The starting design is an antibody Fv that sits across several strands and an acidic loop of its target, the ribonuclease E inhibitor RraB from Caulobacteraceae.

Target: MSVFELNADVLAKLAASGADMISVRPVDFSVVFPDQEAAEAFAFLVRAKGFTTSIRRGDEDTASWDVTATLPLSPTCEAITIVELELEGMANPYGGQTDGWGFMRTMASSNQNT

Starting design: VH: QVQLQESGPGLVKPSETLSLTCTVSGGLIGGFGVRWGWIRQPPGKGLEWIGSIRNRGRTYYNPSLKSRVTISVDTSKNQFSLKMNSMTAADTAVYYCARQDPGVIKTDPDIIVYYFAYWGQGTLVTVSS VL: QSALTQPPSVSGAPGQRVAISCTGSSANIGAGSYVHWYQQLPRTAPKLLIYGNSNRASGVPDRFSGSQSGTSASLVITGLQPEDEADYFCQSYDSSLKARVFGTGTKVTVL

In silico complex, binder last:
């Protein structure tokens, strides 16, 4: 199953739950690296492309370094898939791998939830 | 609300392979930042972590079990699975699937902790001739 | 020998305070690994109570609290209620075993 098809499934389920799929919002992309130096090099590159980043170590063995790269975009399947593939390509030379994405849910209607 | 449900055979013969599936509802396996884990509990005993898997397939295994364990994910079915080879009577236990959620701790913001936030109801697996 | 040791049982009357210790080592809690706590009601799956030493999970009453000092952690239940009768497990990461490890478990009995 392609990355596009996987993302389409996730997004369809989010839309069915009533999430706002139109508004531009911060979308977080996770990219995992085997060492700190690789994570920092990747984070530097993606900041130059307009992402904000945070770098954290997993609470087990030091072989897992998580970079969260955040970019404001409308969460369409095409937009998310394009960004995910770009991040994968930038991460691969450093041994990195994308590990999914997410954003804070906002309901598609009304400011208030009843 | 996320719910997890284990499924698979309740009886396995010695030396055979256990195959279990966890079906996730009320949430998506493609969710950000989480891991999906397997834990077991022999009757009347404590809990043992078997292993975990990330959304894109990176795995973490208990070294005591790693040689005979495989965890996999099928995002299209919203499922993840456990395969454990060479079962023995010592492997008789209730097997739980769980979602591990990430947490950031204010006093140690460079670390992500992973804890078992949601658990399935468990399925008893007996290894007997 | 377990990486995280807990007393086998503790008891208290309704309204009293009980404390459950989780004794680790320099390979786990003493190395800075965080402690999580789970409640297991009879014949049910564990449920998360506390994560990251002291953070209560959603829906957990504030009479449950956690702390860590040195190589040990503690779960305290104040205002003990009959529904608190359960098994309680701590959980952390052990760098020597390279594994997530659970404590030996404590049965809380409400008198």
């Amino acid at each position: 199953m392609s990355v596009f098809e996987l993302n389409a499934d996730v997004l369809a389920k989010l839309a069915a739950s009533g999430a706002d799929m139109i508004s531009v919002r911060p979308v977080d992309f996770s990219v995992v690296f085997p060492d700190q130096e690789a994570a920092e090099a990747f984070a530097f590159l993606v900041r130059a492309k307009g992402f904000t980043t945070s770098i954290r170590r997993g609470d087990e063995d030091t072989a897992s370094w998580d970079v969260t790269a955040t970019l404001p975009l409308s969460p369409t399947c095409e937009a998310i898939t394009i960004v995910e593939l770009e991040l994968e390509g930038m991460a691969n030379p450093y041994g990195g791998q994308t590990d999914g994405w997410g954003f804070m849910r906002t309901m598609a209607s009304s400011n208030q939830n009843t | 609300q996320v719910q997890l449900q284990e499924s698979g055979p309740g009886l396995v013969k010695p030396s055979e392979t256990l195959s279990l599936t966890c079906t996730v509802s009320g949430g998506l396996i493609g969710g950000f930042g989480v891991r999906w884990g397997w834990i077991r509990q022999p009757p009347g005993k404590g809990l043992e972590w078997i292993g975990s898997i990330r959304n894109r397939g990176r795995t973490y295994y208990n070294p005591s079990l790693k040689s005979r364990v495989t965890i996999s994910v099928d995002t299209s079915k919203n499922q993840f699975s456990l395969k454990m080879n060479s079962m023995t009577a010592a492997d008789t236990a209730v097997y739980y699937c769980a979602r591990q959620d990430p947490g950031v701790i204010k006093t140690d913001p460079d670390i992500i902790v992973y804890y078992f936030a949601y658990w399935g109801q468990g399925t008893l697996v007996t290894v007997s001739s | 020998q377990s990486a995280l040791t807990q007393p086998p049982s503790v008891s208290g009357a309704p309204g009293q305070r009980v404390a459950i210790s989780c004794t680790g080592s320099s390979a786990n809690i003493g190395a800075g690994s965080y402690v999580h706590w789970y409640q297991q009601l009879p014949r049910t799956a564990p449920k998360l109570l506390i994560y990251g030493n002291s953070n209560r999970a959603s829906g957990v009453p504030d009479r449950f609290s956690g702390s860590q000092s040195g190589t040990s952690a503690s779960l305290v239940i104040t205002g003990l209620q009959p529904e608190d009768e359960a098994d309680y497990f701590c959980q952390s990461y052990d760098s020597s075993l390279k594994a997530r490890v659970f404590g030996t478990g404590t049965k809380v009995t409400v008198l």

Residues are numbered sequentially along each chain. All structures and outcomes here are computed rather than measured, with each effect judged by comparing how predicted interfaces score.

The heavy chain makes most of the contacts. CDR-H1 and CDR-H2 cover the target strands around Ser30, Val32 and Asp99, while CDR-H3 pairs its backbone with target Arg57 and Asp59. The light chain meets the acidic loop, target Asp59, Glu60 and Asp61, through CDR-L3. Each candidate makes one change to the parent sequence, meaning the best design so far, and is compared with it.

## Candidate 1: CDR-H1

Changing heavy-chain Phe32 to Pro is predicted to diminish binding. The aromatic ring lies across target Asp28, Ser30, Trp101 and Gly102, all in strands. Proline reaches only Trp101 and Gly102, so it is probably too small to cover this surface. The parent sequence stays as it is.

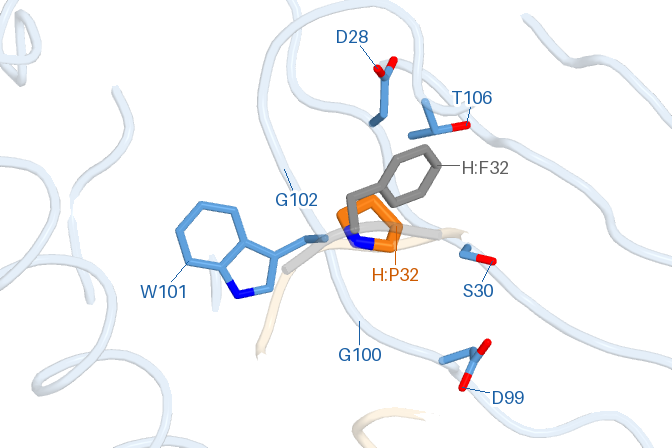
Heavy-chain Phe32 (gray) to Pro (orange), with target residues including Asp28, Ser30, Trp101 and Gly102 in blue. Here and below, any dashes link polar atoms that lie close in one sampled model; the discussion ignores those that don't recur across predictions.

## Candidate 2: CDR-H2

With heavy-chain Arg56 to Leu, the candidate is far inferior by the score. Arginine forms a salt bridge with target Glu84, in a helix, and rests against target Asp99 and Gly100. Leucine cannot pair with a carboxylate, which may account for the loss. However, the candidate cannot be placed reliably on the target, so its contacts are unknown.

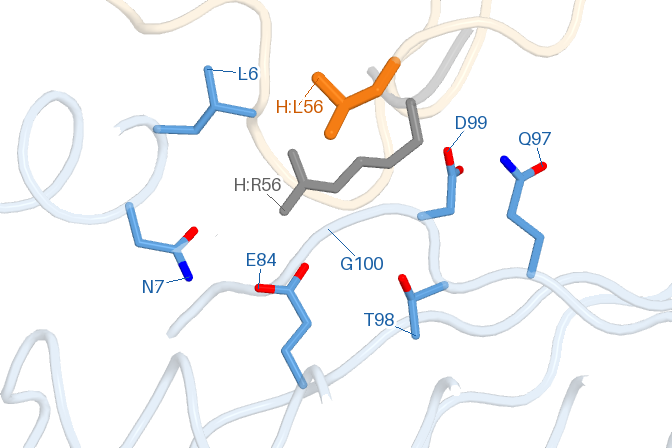
Heavy-chain Arg56 to Leu, overlaid on the parent's pose, with target Glu84, Asp99 and Gly100.

## Candidate 3: CDR-H3

Heavy-chain Pro109 to Glu gives a design that is predicted to bind more weakly. The proline backbone hydrogen-bonds to target Arg56, whereas glutamate only grazes target Arg57 and Trp65. Heavy-chain Tyr114 also loses its hydrogen bonds to target Asp59 and Asp66. Proline restricts backbone motion, and may help hold this loop in shape.

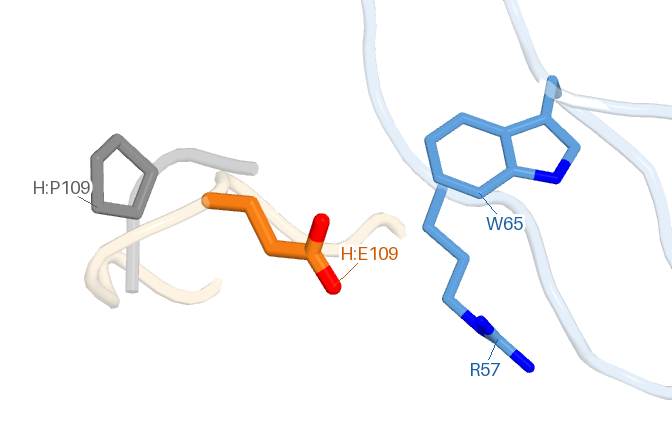
Heavy-chain Pro109 to Glu, beside target Arg57 and Trp65.

## Candidate 4: CDR-H2

The change of heavy-chain Arg54 to Ser is inferior by the score. Arginine makes salt bridges with target Asp66 and Asp99, while the short, neutral serine scarcely reaches Asp99. These acidic strand residues appear to need a partner with both length and positive charge.

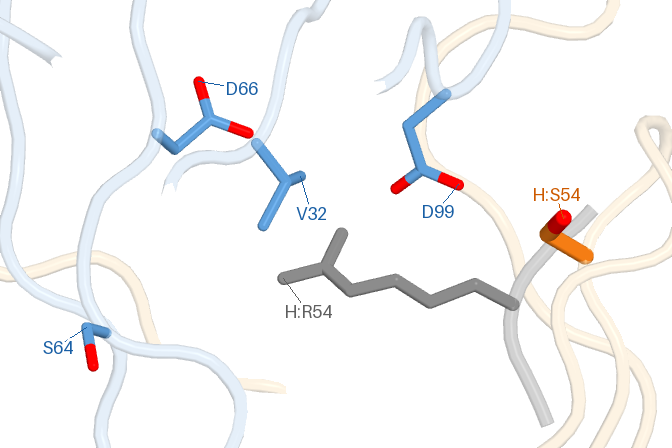
Heavy-chain Arg54 to Ser, with target Val32, Ser64, Asp66 and Asp99.

## Candidate 5: CDR-H3

Heavy-chain Val113 to Arg is predicted to diminish binding. Valine lies against target Asp59, and arginine keeps that contact and adds a salt bridge. Its neighbours lose contacts, however: heavy-chain Ile111 leaves target Arg57, heavy-chain Ile112 loses its backbone bond to target Asp59, and heavy-chain Tyr114 loses its bond to target Asp66. The disturbance seems to cost more than the new charge pair provides.

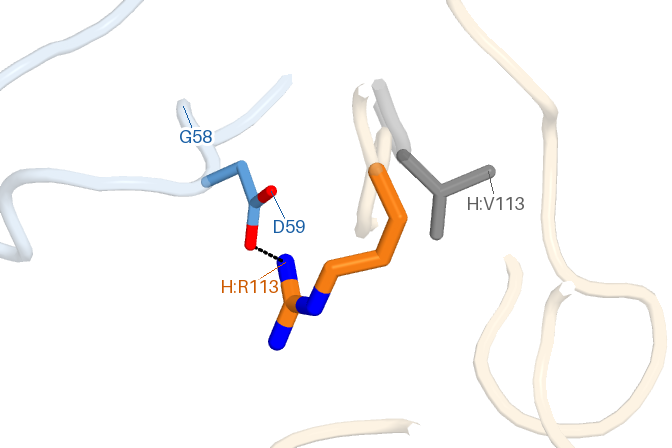
Heavy-chain Val113 to Arg, next to target Gly58 and Asp59.

## Candidate 6: CDR-H1

After changing heavy-chain Arg35 to Leu, the antibody is predicted to bind more weakly. The salt bridge with target Glu60 disappears, and leucine finds no lasting partner. The pose also shifts, and heavy-chain Arg54 loses its salt bridge with target Asp66. This suggests that the original charge pair helps position the antibody.

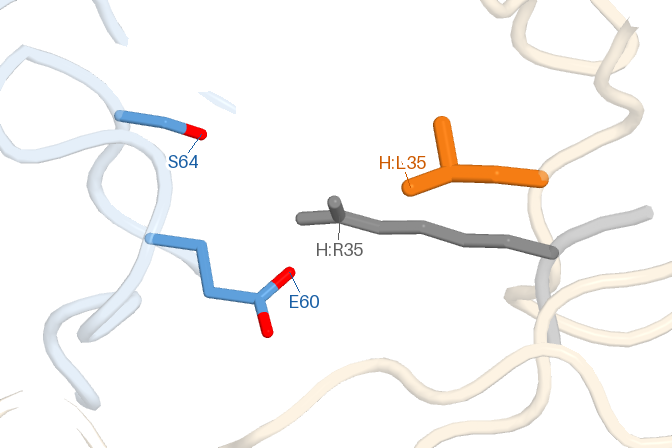
Heavy-chain Arg35 to Leu, with target Glu60 and Ser64.

## Candidate 7: CDR-H3

By the score, heavy-chain Tyr114 to Leu is inferior to the parent sequence. Tyrosine hydrogen-bonds to target Asp59 through its backbone and to target Asp66 through its side chain. Leucine only brushes Asp59. Since even the backbone bond goes, the ring may help seat this part of the loop.

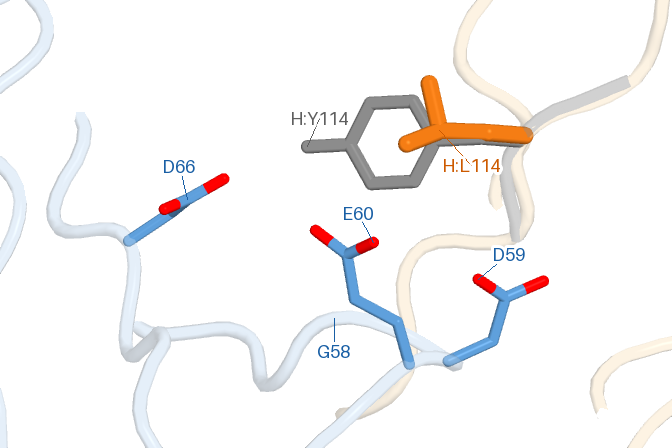
Heavy-chain Tyr114 to Leu, with target Asp59, Glu60 and Asp66.

## Candidate 8: CDR-H2

Heavy-chain Arg58 to Ile is predicted to boost binding greatly. Arginine touches target Val32 and hydrogen-bonds to the backbone of target Ala63. Isoleucine gives up that bond and nestles against target Val32 and Gln97. Elsewhere, the heavy-chain Asn55 backbone gains a bond to target Asp99, and light-chain Arg100 settles against target Glu60. A compact hydrophobic side chain probably suits the nonpolar valine better than a long, charged one does. This candidate becomes the parent sequence.

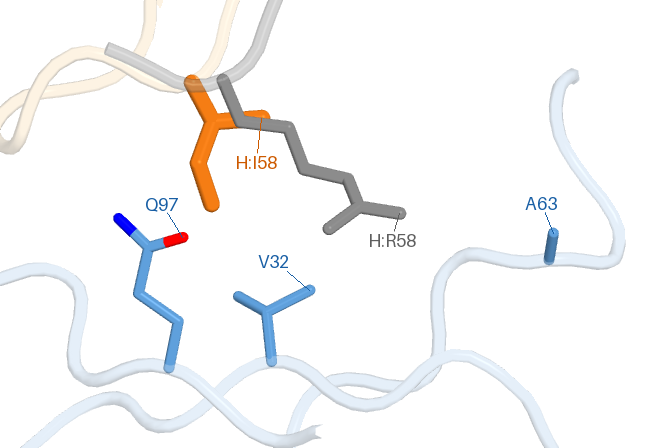
Heavy-chain Arg58 to Ile, with target Val32, Ala63 and Gln97.

## Candidate 9: CDR-H3

With heavy-chain Ile111 to Leu, the design is predicted to bind more tightly. Both isomers lie against target Arg57 and Asp59. Heavy-chain Tyr60 gains a hydrogen bond to target Ser64, while heavy-chain Asn55 and Tyr114 lose theirs to target Asp99 and Asp66, respectively. Leucine's different branching may fit better, though the contacts do not clearly explain the gain. The change is carried forward.

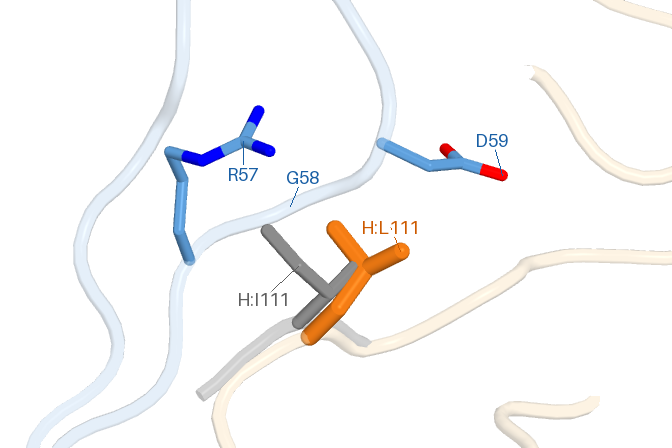
Heavy-chain Ile111 to Leu, beside target Arg57, Gly58 and Asp59.

## Candidate 10: CDR-H3

Heavy-chain Lys106 to Pro leaves predicted binding about the same. Neither residue keeps in touch with the target, which may be why such different chemistry is tolerated. The heavy-chain Asn55 backbone regains its bond to target Asp99 without evident benefit, and the parent sequence keeps lysine.

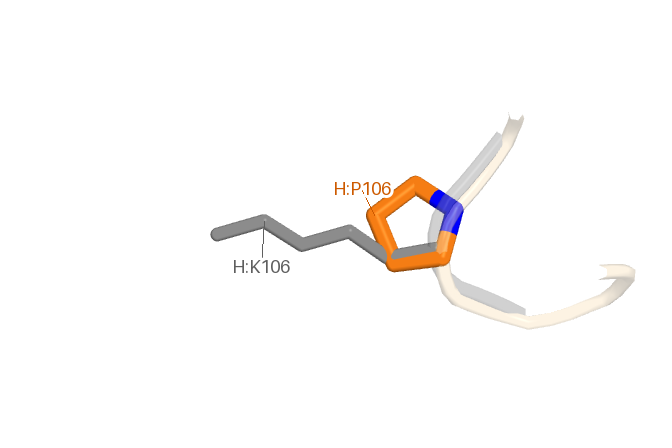
Heavy-chain Lys106 to Pro, with no target residue near enough to draw.

## Candidate 11: CDR-L3

Changing light-chain Arg100 to Ile is predicted to diminish binding. Arginine forms salt bridges with target Asp59 and Glu60, whereas isoleucine makes no persistent contact. Heavy-chain Tyr114 also loses its backbone bond to target Asp59. As with heavy-chain Arg35, the acidic loop seems to favor a positive partner over a hydrophobic one.

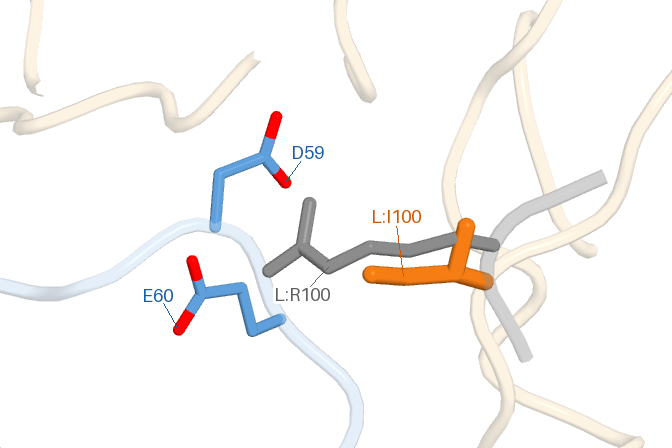
Light-chain Arg100 to Ile, with target Asp59 and Glu60.

## Candidate 12: CDR-H2

The candidate carrying heavy-chain Gly57 to Arg is inferior by the score. Neither residue engages the target consistently, but nearby contacts rearrange. Heavy-chain Asn55 and Ile58 gain contact with target Asp99, while heavy-chain Arg56 loses a backbone bond to it and heavy-chain Tyr60 loses its bond to target Ser64. The effect looks indirect: glycine may permit a loop shape that arginine strains.

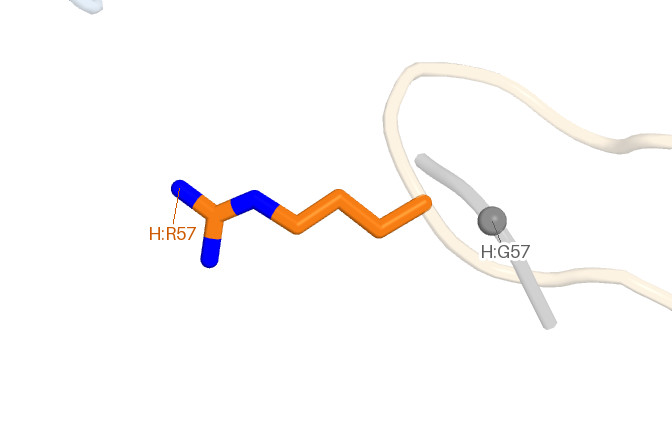
Heavy-chain Gly57 to Arg, with no target residue within drawing range.

## Candidate 13: CDR-H3

Heavy-chain Asp110 to Gln is roughly level with the parent sequence by the score. Both residues make the same backbone-to-backbone hydrogen bond with target Arg57. That bond uses no side-chain atoms, which probably explains the tolerance. Aspartate is retained.

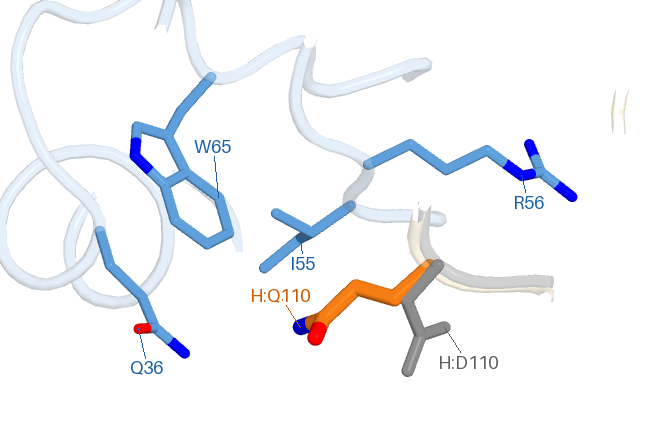
Heavy-chain Asp110 to Gln, with target Gln36, Ile55, Arg56 and Trp65.

## Candidate 14: CDR-H3

Changing heavy-chain Ile112 to Arg is predicted to boost binding. Arginine preserves the backbone bonds to target Arg57 and Asp59 and still lies along target Arg56, although it gives up contact with target Asp66 and brings like charges together. Heavy-chain Asn55 gains a hydrogen bond to the backbone of target Asp99, and heavy-chain Tyr60 trades its bond to target Ser64 for packing and a hydrogen bond at target Ala63.

The local contacts alone do not explain the gain. Arginines can stack despite their charge, and the acidic surroundings may offset the repulsion. The change joins the parent sequence.

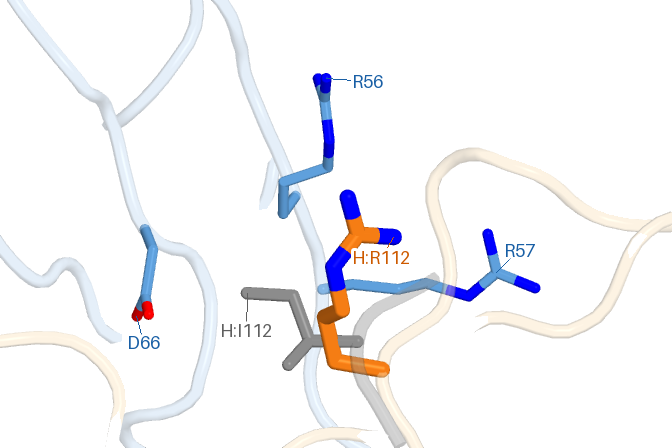
Heavy-chain Ile112 to Arg, with target Arg56, Arg57 and Asp66.

## Candidate 15: CDR-H3

With heavy-chain Asp108 to Leu, the antibody is predicted to bind more weakly. In the current parent sequence, aspartate forms a salt bridge with target Arg57, and leucine offers no stable contact in its place. Heavy-chain Tyr60 also lets go of target Ala63. Although much of the site is acidic, this basic spot appears to reward a negative charge.

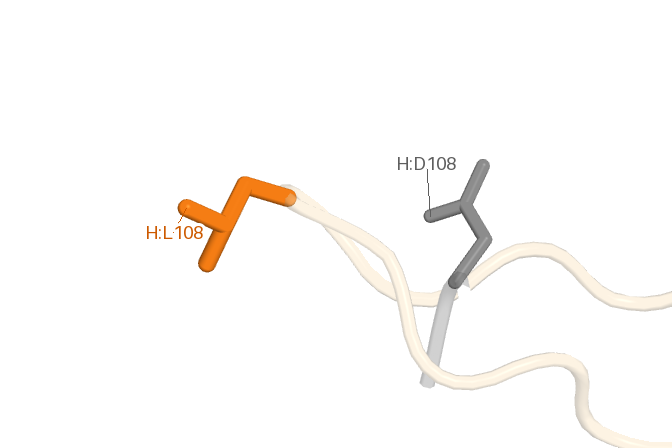
Heavy-chain Asp108 to Leu, with the parent overlaid on the new pose and no target residue close enough to show.

## Candidate 16: CDR-H3

Heavy-chain Leu111 to Trp is predicted to diminish binding sharply. Tryptophan keeps leucine's contacts with target Arg57 and Asp59 and adds target Gly58. Further along that target loop, however, Ala63 loses contact with heavy-chain Tyr60, and Asp61 loses a hydrogen bond to light-chain Tyr93. The bulky ring may unsettle the fit around the loop, though the contacts only partly explain so large a loss.

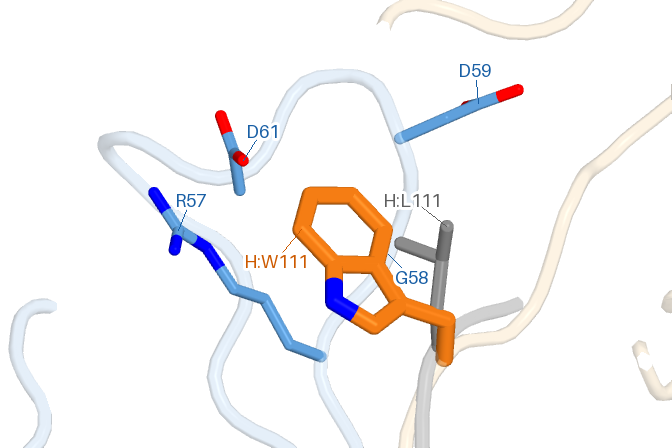
Heavy-chain Leu111 to Trp, with target Arg57, Gly58, Asp59 and Asp61.

## Candidate 17: CDR-H2

Heavy-chain Asn55 to Phe is inferior by the score. Asparagine hydrogen-bonds to the backbone of target Asp99. Phenylalanine instead rests on target Gly100, which heavy-chain Arg56 no longer touches. The ring seems to sacrifice a polar bond while merely taking over its neighbour's contact, and the change is not kept.

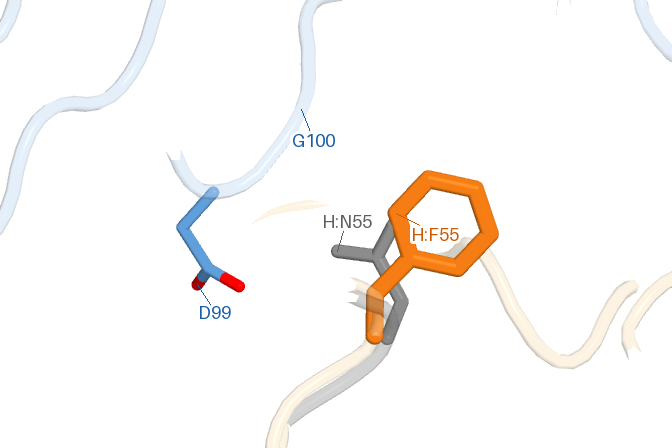
Heavy-chain Asn55 to Phe, beside target Asp99 and Gly100.

## What the predictions favor

The best design overall is candidate 14, which combines heavy-chain Arg58 to Ile, Ile111 to Leu and Ile112 to Arg. It is predicted to bind far more tightly than the starting design, and its interface is modelled with confidence.

Final design: VH: QVQLQESGPGLVKPSETLSLTCTVSGGLIGGFGVRWGWIRQPPGKGLEWIGSIRNRGITYYNPSLKSRVTISVDTSKNQFSLKMNSMTAADTAVYYCARQDPGVIKTDPDLRVYYFAYWGQGTLVTVSS VL: QSALTQPPSVSGAPGQRVAISCTGSSANIGAGSYVHWYQQLPRTAPKLLIYGNSNRASGVPDRFSGSQSGTSASLVITGLQPEDEADYFCQSYDSSLKARVFGTGTKVTVL

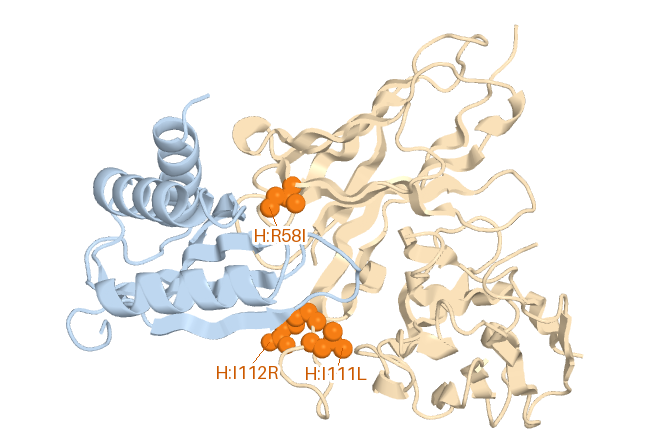
The whole final complex, with the target in pale blue, the antibody in pale orange and the side chains that differ from the start as orange spheres.

The predictions favor charges matched to particular partners. Heavy-chain Arg35 and light-chain Arg100 hold the target's acidic loop, heavy-chain Arg54 meets target Asp66 and Asp99, and heavy-chain Arg56 reaches target Glu84. Each neutral replacement tried at these positions lowers predicted binding, most severely at Arg56. With the charges reversed, heavy-chain Asp108 answers target Arg57.

For packing, they favor side chains sized to their sites: an aromatic ring at heavy-chain 32 across the strands, a compact isoleucine at heavy-chain 58 against target Val32 and Gln97, and leucine at heavy-chain 111. They also favor keeping the CDR-H3 backbone paired with target Arg57 and Asp59. In that loop, heavy-chain Pro109, Arg112, Val113 and Tyr114 are preferred to the alternatives tried, while heavy-chain 106 and 110 tolerate the changes made. In CDR-H2, the preference is for a small polar residue at heavy-chain 55 and glycine at heavy-chain 57.

The predictions argue against removing these salt bridges, putting bulky rings at heavy-chain 55 or 111, and adding a contact at the expense of the neighbouring backbone pairing, as arginine does at heavy-chain 113.